# Editing a nanobody against a type 1 fimbrial protein

The target is a type 1 fimbrial protein, from the family that builds hair-like fibres on bacterial surfaces. The site spans several strands and neighbouring loops, where aromatic and aliphatic side chains lie beside basic ones.

Target sequence, possibly a single domain of the protein: MAKLSIIALATLGLMMANSKIVAADTVNLNITGNVVSAPCIVNGGSGNINVNLGDIQASTLAEAYSASTVVPFDIRLSNCPNGISRVEATFTGTSDPVAGTSFYKSTGTASNVAVALLTASTGTLKGNGTTSIMHVQTDRTASLPMHAKAYSRMGGASAGTIRSVVTLGFTYQ

Starting nanobody: QLQLVESGGGLVQAGGSMRLSCAASRNLTFIFMGWHRQAPGKQRELVAKIDDGGISYADSVKGRFTISRDNTKNTVYLQMNSLKVEDTAVYYCAALVSGYLELYWGQGTQVTVSS

Co-folded model of the target and the binder:
């Protein structure tokens, strides 16, 4: 009992050091935004939108041009001032040179993987420098439903973390 | 419910030519369209593709195969010339749709090159 528990504890410690492992990694995708001179409140005012892609099996990203399942999230505006009916959201981030300008580079440890952001309604890729129009409703809110995915242009994504930061700028009209 | 419908496979003598077609059932925006093949006992390999970087081919088929696309018909073609016995495989059409960012596959068509 005691020897087995001691061995299990020692091997568990070494296993935790080595048990990185593999397809079970959890990653967080941080999304940021700017509030400009006629501000609606963005996602309750926290300043950040966190999107977690979850665990992605390596086999899901084995083929070239493969992608993970969708993770939905919303960009939400509230308390928009009277007189504002349209808001233009601008997406800014580092493009992935391998996947192309429509995709964001990951700064995580996994190789051969990029991040895609898409509108939920039409599946339009929102890479660096792209915009979306948000229409303010009578209750002074607006919403842009989005999808996030991991994408592997080359295939053969390695185990590791995925991390990308995209800055949202808002122009009010 | 995107479907990719391949046509044009069959039996051909070495040195001959064959044209494969792949029609998409819906008019969608494609990031990638291309052809893969799988010979018996081998892993599936990319043969030819069209994407945002242009057209490319596997080394084993350069100069013999030509990929083209008709955007008005949502159809991609593979013209295969100077066929060799080692080109014998099941040929699959593949497409990556922007809106889903998922790789779709056709059912495959057998190409057999006899000596």
């Amino acid at each position: 009992m005691a020897k087995l528990s001691i061995i299990a504890l020692a091997t568990l410690g070494l296993m935790m050091a080595n048990s990185k492992i593999v397809a079970a990694d959890t990653v967080n995708l941080n999304i940021t935004g700017n509030v400009v001179s006629a501000p609606c409140i963005v996602n309750g005012g926290s300043g950040n939108i966190n999107v977690n892609l979850g665990d992605i099996q390596a086999s899901t990203l084995a083929e070239a041009y493969s992608a993970s399942t969708v993770v939905p999230f919303d960009i939400r505006l509230s308390n928009c001032p009277n007189g504002i009916s349209r808001v233009e959201a601008t997406f800014t981030g580092t493009s992935d040179p391998v996947a192309g300008t429509s995709f964001y580079k990951s700064t995580g440890t996994a190789s051969n993987v990029a991040v895609a952001l898409l509108t939920a309604s039409t599946g339009t890729l929102k890479g660096n420098g792209t915009t979306s129009i948000m229409h303010v409703q009578t209750d002074r809110t607006a919403s842009l439903p989005m999808h996030a995915k991991a994408y592997s242009r080359m295939g053969g994504a390695s185990a590791g973390t995925i991390r990308s930061v995209v800055t949202l700028g808002f122009t009010y009209q | 419910q995107l479907q990719l419908v391949e046509s044009g496979g069959g039996l051909v003598q070495a040195g001959g030519s064959m044209r494969l077609s792949c029609a998409a059932s819906r008019n969608l925006t494609f990031i990638f369209m291309g052809w893969h093949r799988q010979a018996p006992g081998k892993q599936r390999e990319l043969v030819a593709k069209i994407d945002d970087g242009g057209i490319s081919y596997a080394d084993s088929v350069k100069g013999r195969f030509t990929i083209s696309r008709d955007n008005t018909k949502n159809t991609v073609y593979l013209q295969m010339n100077s066929l060799k016995v080692e080109d014998t495989a099941v040929y699959y059409c593949a497409a990556l749709v922007s809106g889903y960012l998922e790789l779709y596959w056709g059912q495959g068509t057998q190409v057999t090159v006899s000596s």

All structures and binding effects here are computed rather than measured, and they may be mistaken. Numbering is sequential along each chain and follows no antibody scheme.

In the starting model, target Y65 is surrounded by binder F32 from CDR1, K49 and D51 from CDR2, and L96 and L103 from CDR3. Binder D51 and D52 form salt bridges with target R153, while binder L101 rests on target A67, F103, K149 and Y151. Each step edits the parent sequence, meaning the best design so far.

## Step 1: I31W/L103Y

The I31W/L103Y variant is predicted to bind worse and is dropped. Binder I31 in CDR1 only grazes target F103 and L125, while binder L103 lies against target Y65. The variant cannot be placed reliably, so its contacts are unknown. Either larger ring might crowd the interface.

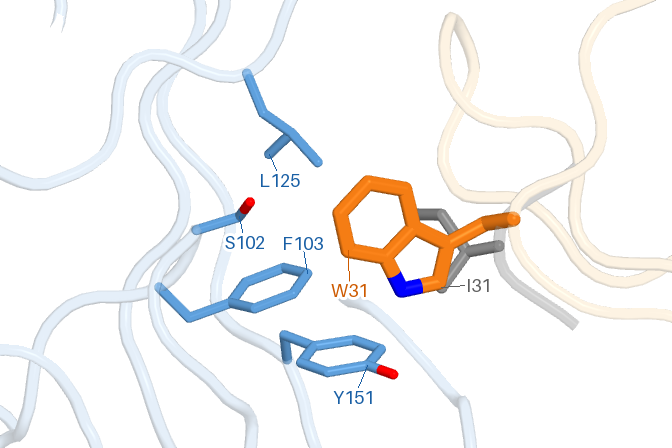
I31W near target F103, L125 and Y151, with the old side chain in gray, the new one in orange and target residues in blue. Dashes in these pictures mark polar contacts in a single prediction; a bond that most other predictions lack is treated as absent in the text.

## Step 2: F32P

Should F32P be adopted, the target is expected to be held more weakly. Binder F32 packs against target Y65, and with proline no dependable complex emerges. Proline removes the aromatic ring and restricts the backbone, and either could explain the decline.

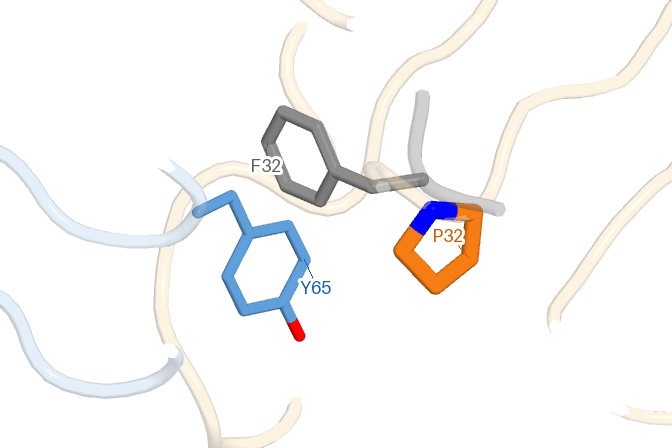
F32P beside target Y65.

## Step 3: D52W/L101S

Judged against the parent sequence, the D52W/L101S variant's predicted hold is looser. The edits remove an acid paired with target R153 and a leucine that covers the patch around target A67 and Y151. The new arrangement is uncertain, but lost charge pairing and lost nonpolar contact are both plausible costs.

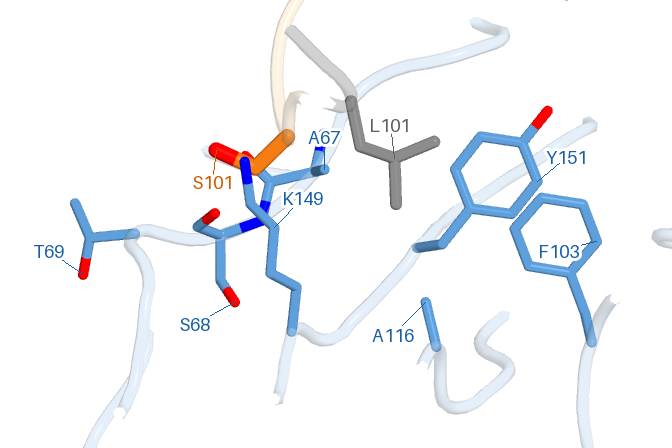
L101S overlaid on the parent pose, among target A67, F103, K149 and Y151.

## Step 4: G53V/S98Y/L101H

G53V/S98Y/L101H appears to impair modelled binding, so the starting design remains the parent sequence. Binder G53 in CDR2 has no consistent partner, and S98 in CDR3 only brushes target L118, G123 and L125. No reliable pose results. A polar histidine may suit the nonpolar surroundings of binder L101 poorly, although that edit is not isolated.

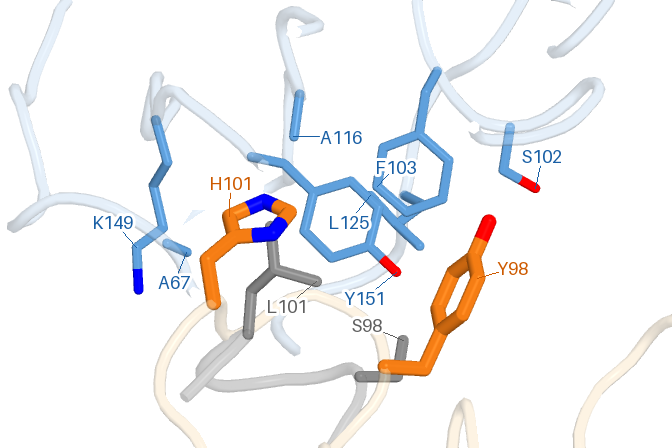
S98Y and L101H overlaid on the parent pose, near target A67, F103, L125 and Y151.

## Step 5: L103K

The L103K variant is predicted to bind far better and becomes the parent sequence. Like the leucine, binder K103 lies against target Y65, but it also hydrogen-bonds to the backbone of target A64. Lysine probably fits because its hydrocarbon stem preserves the packing while its amine reaches a polar partner.

Elsewhere in CDR3, binder Y100 gains hydrogen bonds to the backbone of target S121 and G123 and packs against target T122. This suggests that the whole loop seats better.

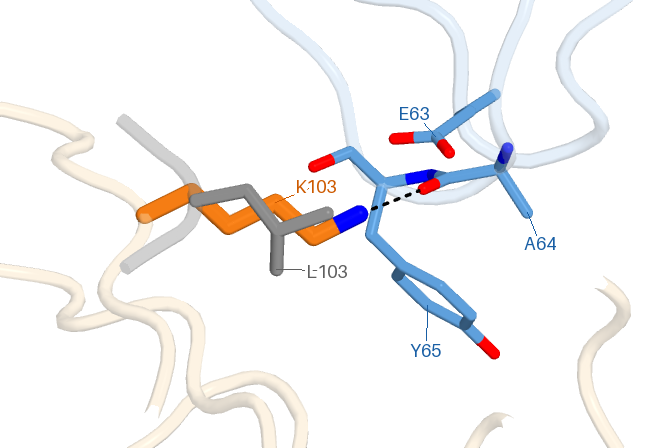
L103K beside target E63, A64 and Y65.

## Step 6: F32M/G99E/Y100T

With F32M/G99E/Y100T, the target is expected to be held much more weakly. In the parent, binder F32 meets target Y65, binder G99 skims target G123, and binder Y100 lies along the target's S121–G123 stretch. The variant's placement is unresolved. Losing either ring, or putting a charge in place of glycine, could be responsible.

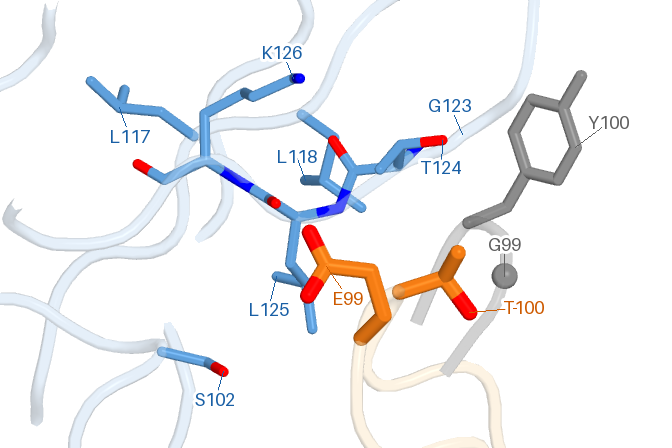
Y100T and G99E overlaid on the parent pose, near target L118, G123 and L125.

## Step 7: S98Y/G99N/L101Q

Relative to the parent sequence, the S98Y/G99N/L101Q variant's computed hold is far looser. Small binder residues at the margin, near target G123, become larger, and a polar amide replaces the leucine on target F103 and Y151. Without a trustworthy pose, crowding and lost hydrophobic contact remain conjectures.

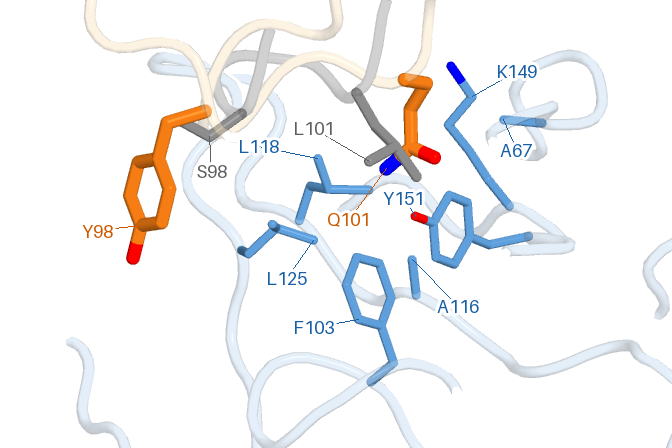
S98Y and L101Q overlaid on the parent pose, near target F103, L125, K149 and Y151.

## Step 8: D51L/D52Y/L101Y

D51L/D52Y/L101Y appears to impair predicted binding severely. It removes the binder carboxylates that pair with target R153, including the one on D51 that hydrogen-bonds to target Y65. Tyrosine may also be too large for the space binder L101 fills beside target A67, but the model is too uncertain to show new contacts.

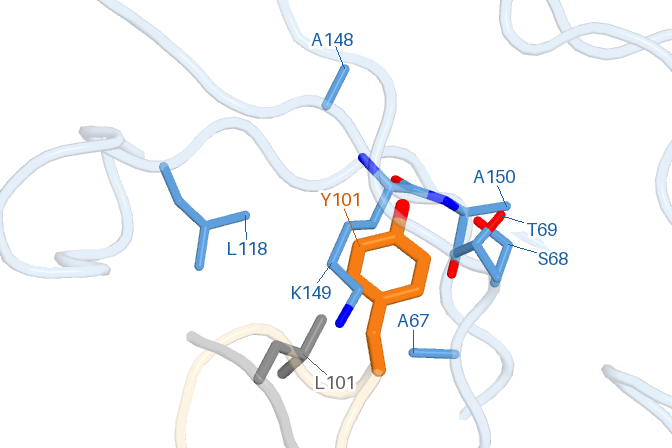
L101Y overlaid on the parent pose, near target A67, L118 and K149.

## Step 9: S98E/Y100E

The S98E/Y100E variant is dropped, with far worse predicted binding. Binder S98 makes only glancing contact, whereas Y100 packs against target T122 and G123. No convincing pose is found. Glutamate may be a poor substitute for a ring against this uncharged stretch, though the edits cannot be separated here.

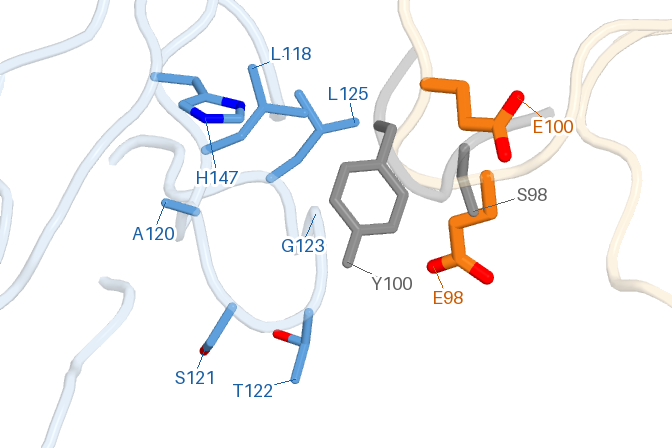
Y100E and S98E overlaid on the parent pose, near target S121, T122, G123 and L125.

## Step 10: I31L/Y100H

With I31L/Y100H adopted, the target is expected to be held more tightly, and both edits enter the parent sequence. Binder L31 packs against target F103, which isoleucine only grazes. Binder H100 retains the tyrosine's packing and backbone hydrogen bonds to target G123 and K149, while the bond to the backbone of target S121 moves to T122. A smaller polar ring seems compatible with this loop, but either edit could supply the gain.

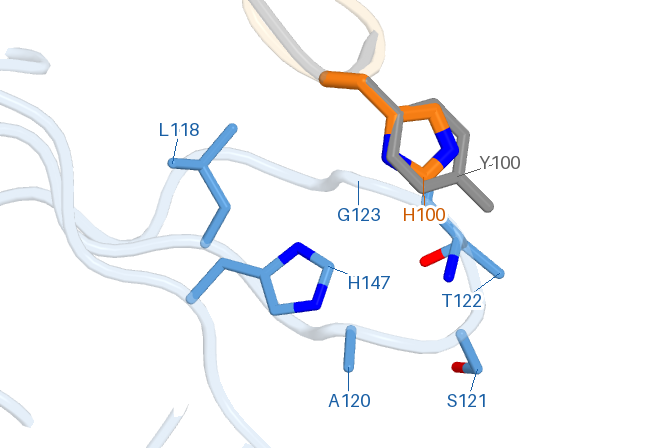
Y100H beside target S121, T122 and G123.

## Step 11: F32M/S98E

Compared with the parent sequence, the F32M/S98E variant's modelled hold is much looser. A flexible chain replaces the binder ring on target Y65, and an acid replaces the serine near target L125. The complex is poorly defined, so contacts cannot show which edit matters.

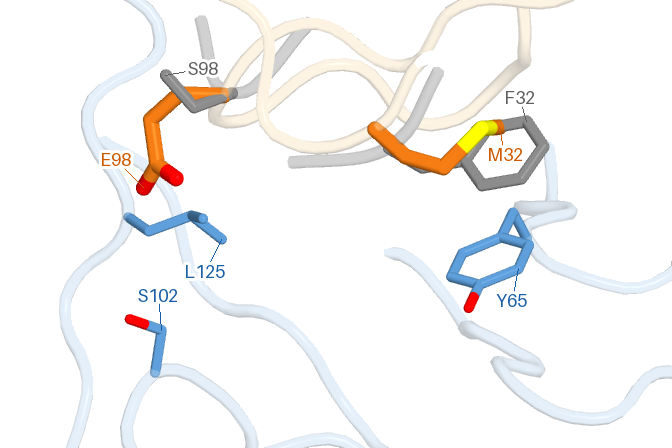
S98E and F32M overlaid on the parent pose, with target Y65, S102 and L125.

## Step 12: D52W

D52W appears to impair computed binding greatly. The salt bridge from binder D52 to target R153 disappears, and tryptophan finds no lasting contact in return. A salt bridge that the parent makes between framework R44 and target E63 is also lost. This single edit suggests that charge pairing at position 52 is worth more than bulk.

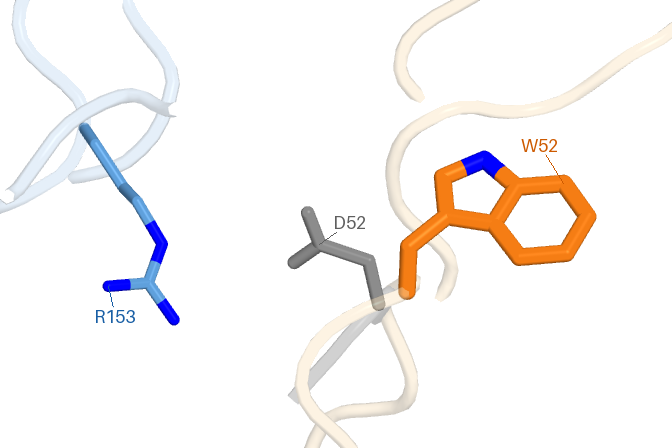
D52W near target R153.

## Step 13: F32M

The F32M variant is predicted to bind far worse and is discarded. Methionine is hydrophobic too, yet once it replaces the ring against target Y65, the binder has no reliable placement. Together with F32P, this points to a need for a flat aromatic face. F32M alone could also account for the losses in steps 6 and 11.

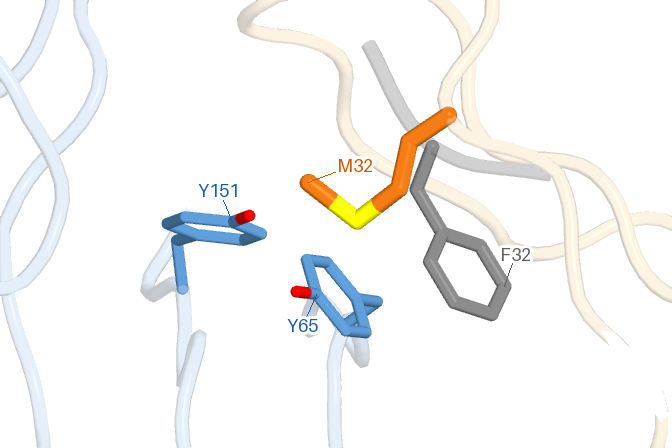
F32M overlaid on the parent pose, beside target Y65 and Y151.

## Step 14: F32M/G53E/G99S

Should F32M/G53E/G99S be adopted, the target is expected to be held far more weakly. Binder M32 still reaches target Y65, binder E53 gains packing and a salt bridge with target R153, and binder S99 brushes target T122 and G123. However, binder H100 loses its hydrogen bond and packing with target T122, and binder R44 loses its bridge to target E63. The new charge pair apparently cannot offset a poorer overall fit, plausibly caused by F32M.

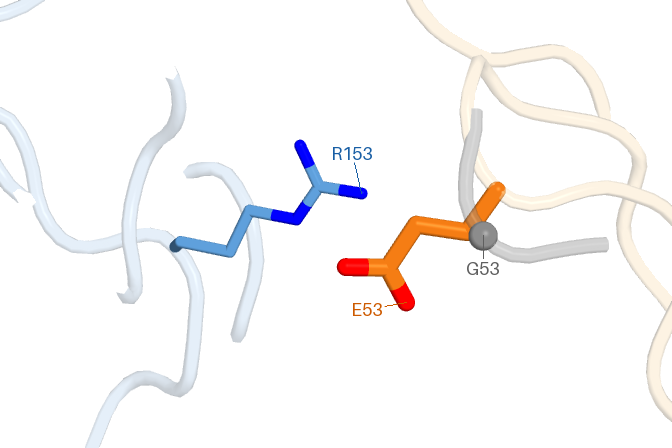
G53E beside target R153.

## Step 15: F32M/G53E

Judged against the parent sequence, the F32M/G53E variant's predicted hold is far looser. Binder G53 scarcely reaches target R153, and the variant's pose is too uncertain to confirm a salt bridge from glutamate. G53E does not seem to compensate for losing the ring against target Y65.

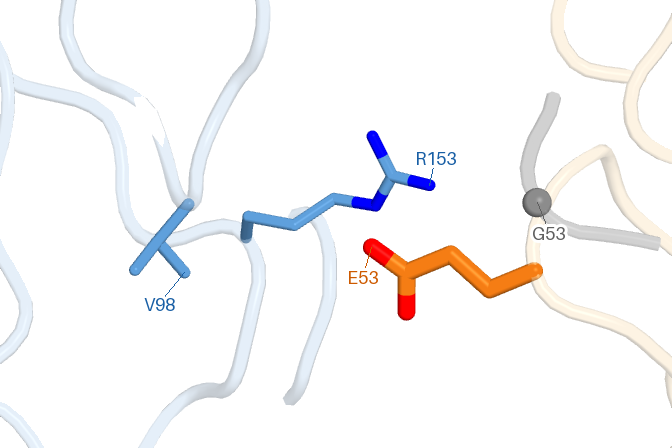
G53E with target V98 and R153.

## Step 16: H100Q

H100Q appears to impair modelled binding sharply. Binder Q100 keeps the backbone hydrogen bonds to target G123 and K149 and adds a hydrogen bond to target H147. It gives up the histidine's packing and hydrogen bond at target T122, and binder L101 stops packing against target K149. Since tyrosine and histidine can both lie against target T122, a ring able to hydrogen-bond probably serves better here than a flexible amide.

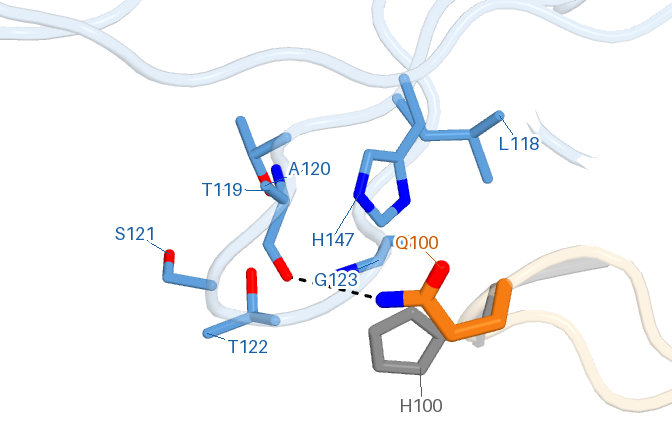
H100Q among target T122, G123 and H147.

## Step 17: G53E/S98E/G99S

The G53E/S98E/G99S variant is predicted to bind better and is kept as the parent sequence. Binder E53 packs against target R153 and joins D51 and D52 in pairing with its charge. Like the residues they replace, binder E98 and S99 make only light contact around target G123.

The added salt bridge is the most visible explanation, although no variant isolates it. Each of these edits appears earlier in a losing variant containing F32M, which shows how a damaging edit can mask acceptable companions.

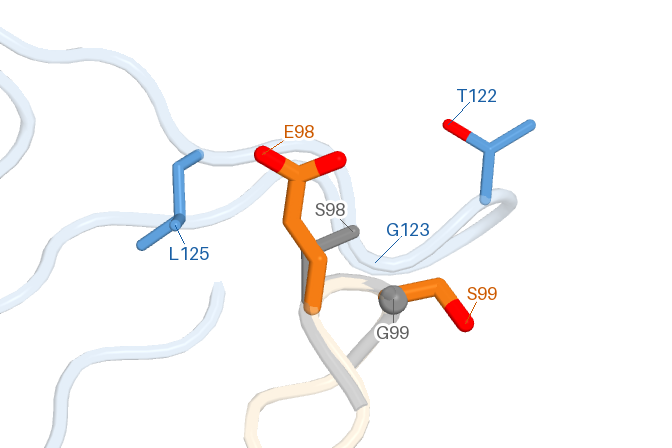
S98E and G99S near target T122, G123 and L125.

## Step 18: L31W/F32S/L101W

With L31W/F32S/L101W, the target is expected to be held much more weakly. In this parent, binder L31 only grazes target F103 and L125, while binder F32 and L101 remain well packed. The variant has no dependable pose. Serine cannot supply a ring against target Y65, and either tryptophan may overfill the region around target F103.

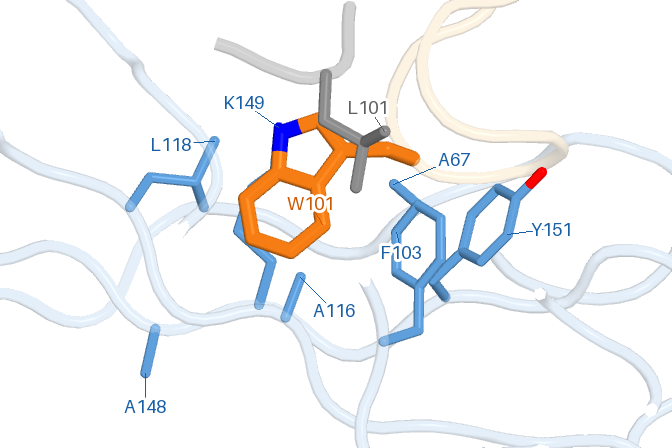
L101W overlaid on the parent pose, among target A67, F103, K149 and Y151.

## The resulting design

The best design comes from step 17 and carries I31L/G53E/S98E/G99S/Y100H/L103K. It is predicted to bind far better than the starting nanobody, and its interface is modelled with confidence.

Final sequence: QLQLVESGGGLVQAGGSMRLSCAASRNLTFLFMGWHRQAPGKQRELVAKIDDEGISYADSVKGRFTISRDNTKNTVYLQMNSLKVEDTAVYYCAALVESHLEKYWGQGTQVTVSS

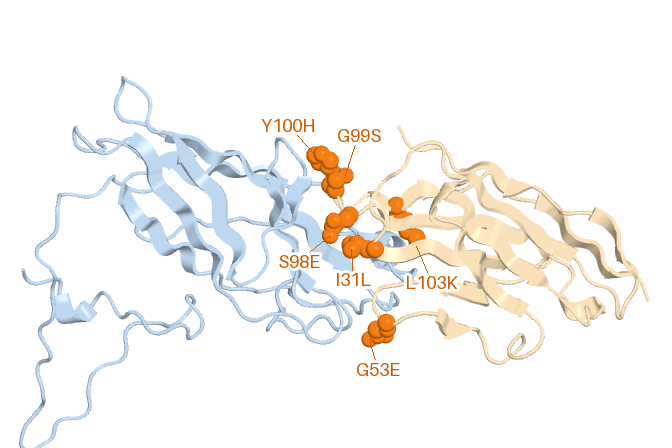
The whole final complex, with the target in pale blue, the binder in pale orange and side chains that differ from the start as orange spheres.

## What this target wants from a binder

The predictions favor enclosing target Y65 with binder F32, K49, D51, L96 and K103. Position 32 does best with its aromatic ring. At position 103, lysine combines packing with a hydrogen bond to the backbone of target A64 and gives the clearest predicted gain.

Around target R153, the models favor acids at binder positions 51, 52 and probably 53. Framework R44 and W105 add contacts with target E63. In CDR3, the preferred residues are a hydrogen-bonding ring at position 100, histidine or tyrosine, against target T122 and G123, and leucine at 101 on target A67, F103, K149 and Y151. Binder positions 31, 98 and 99 are peripheral and accept some change.

The predictions argue against replacing F32, even with methionine, trading D52 for uncharged bulk, or giving up the ring at 100. Polar or bulky replacements for L101 also look unfavorable, although each is tested only alongside other edits.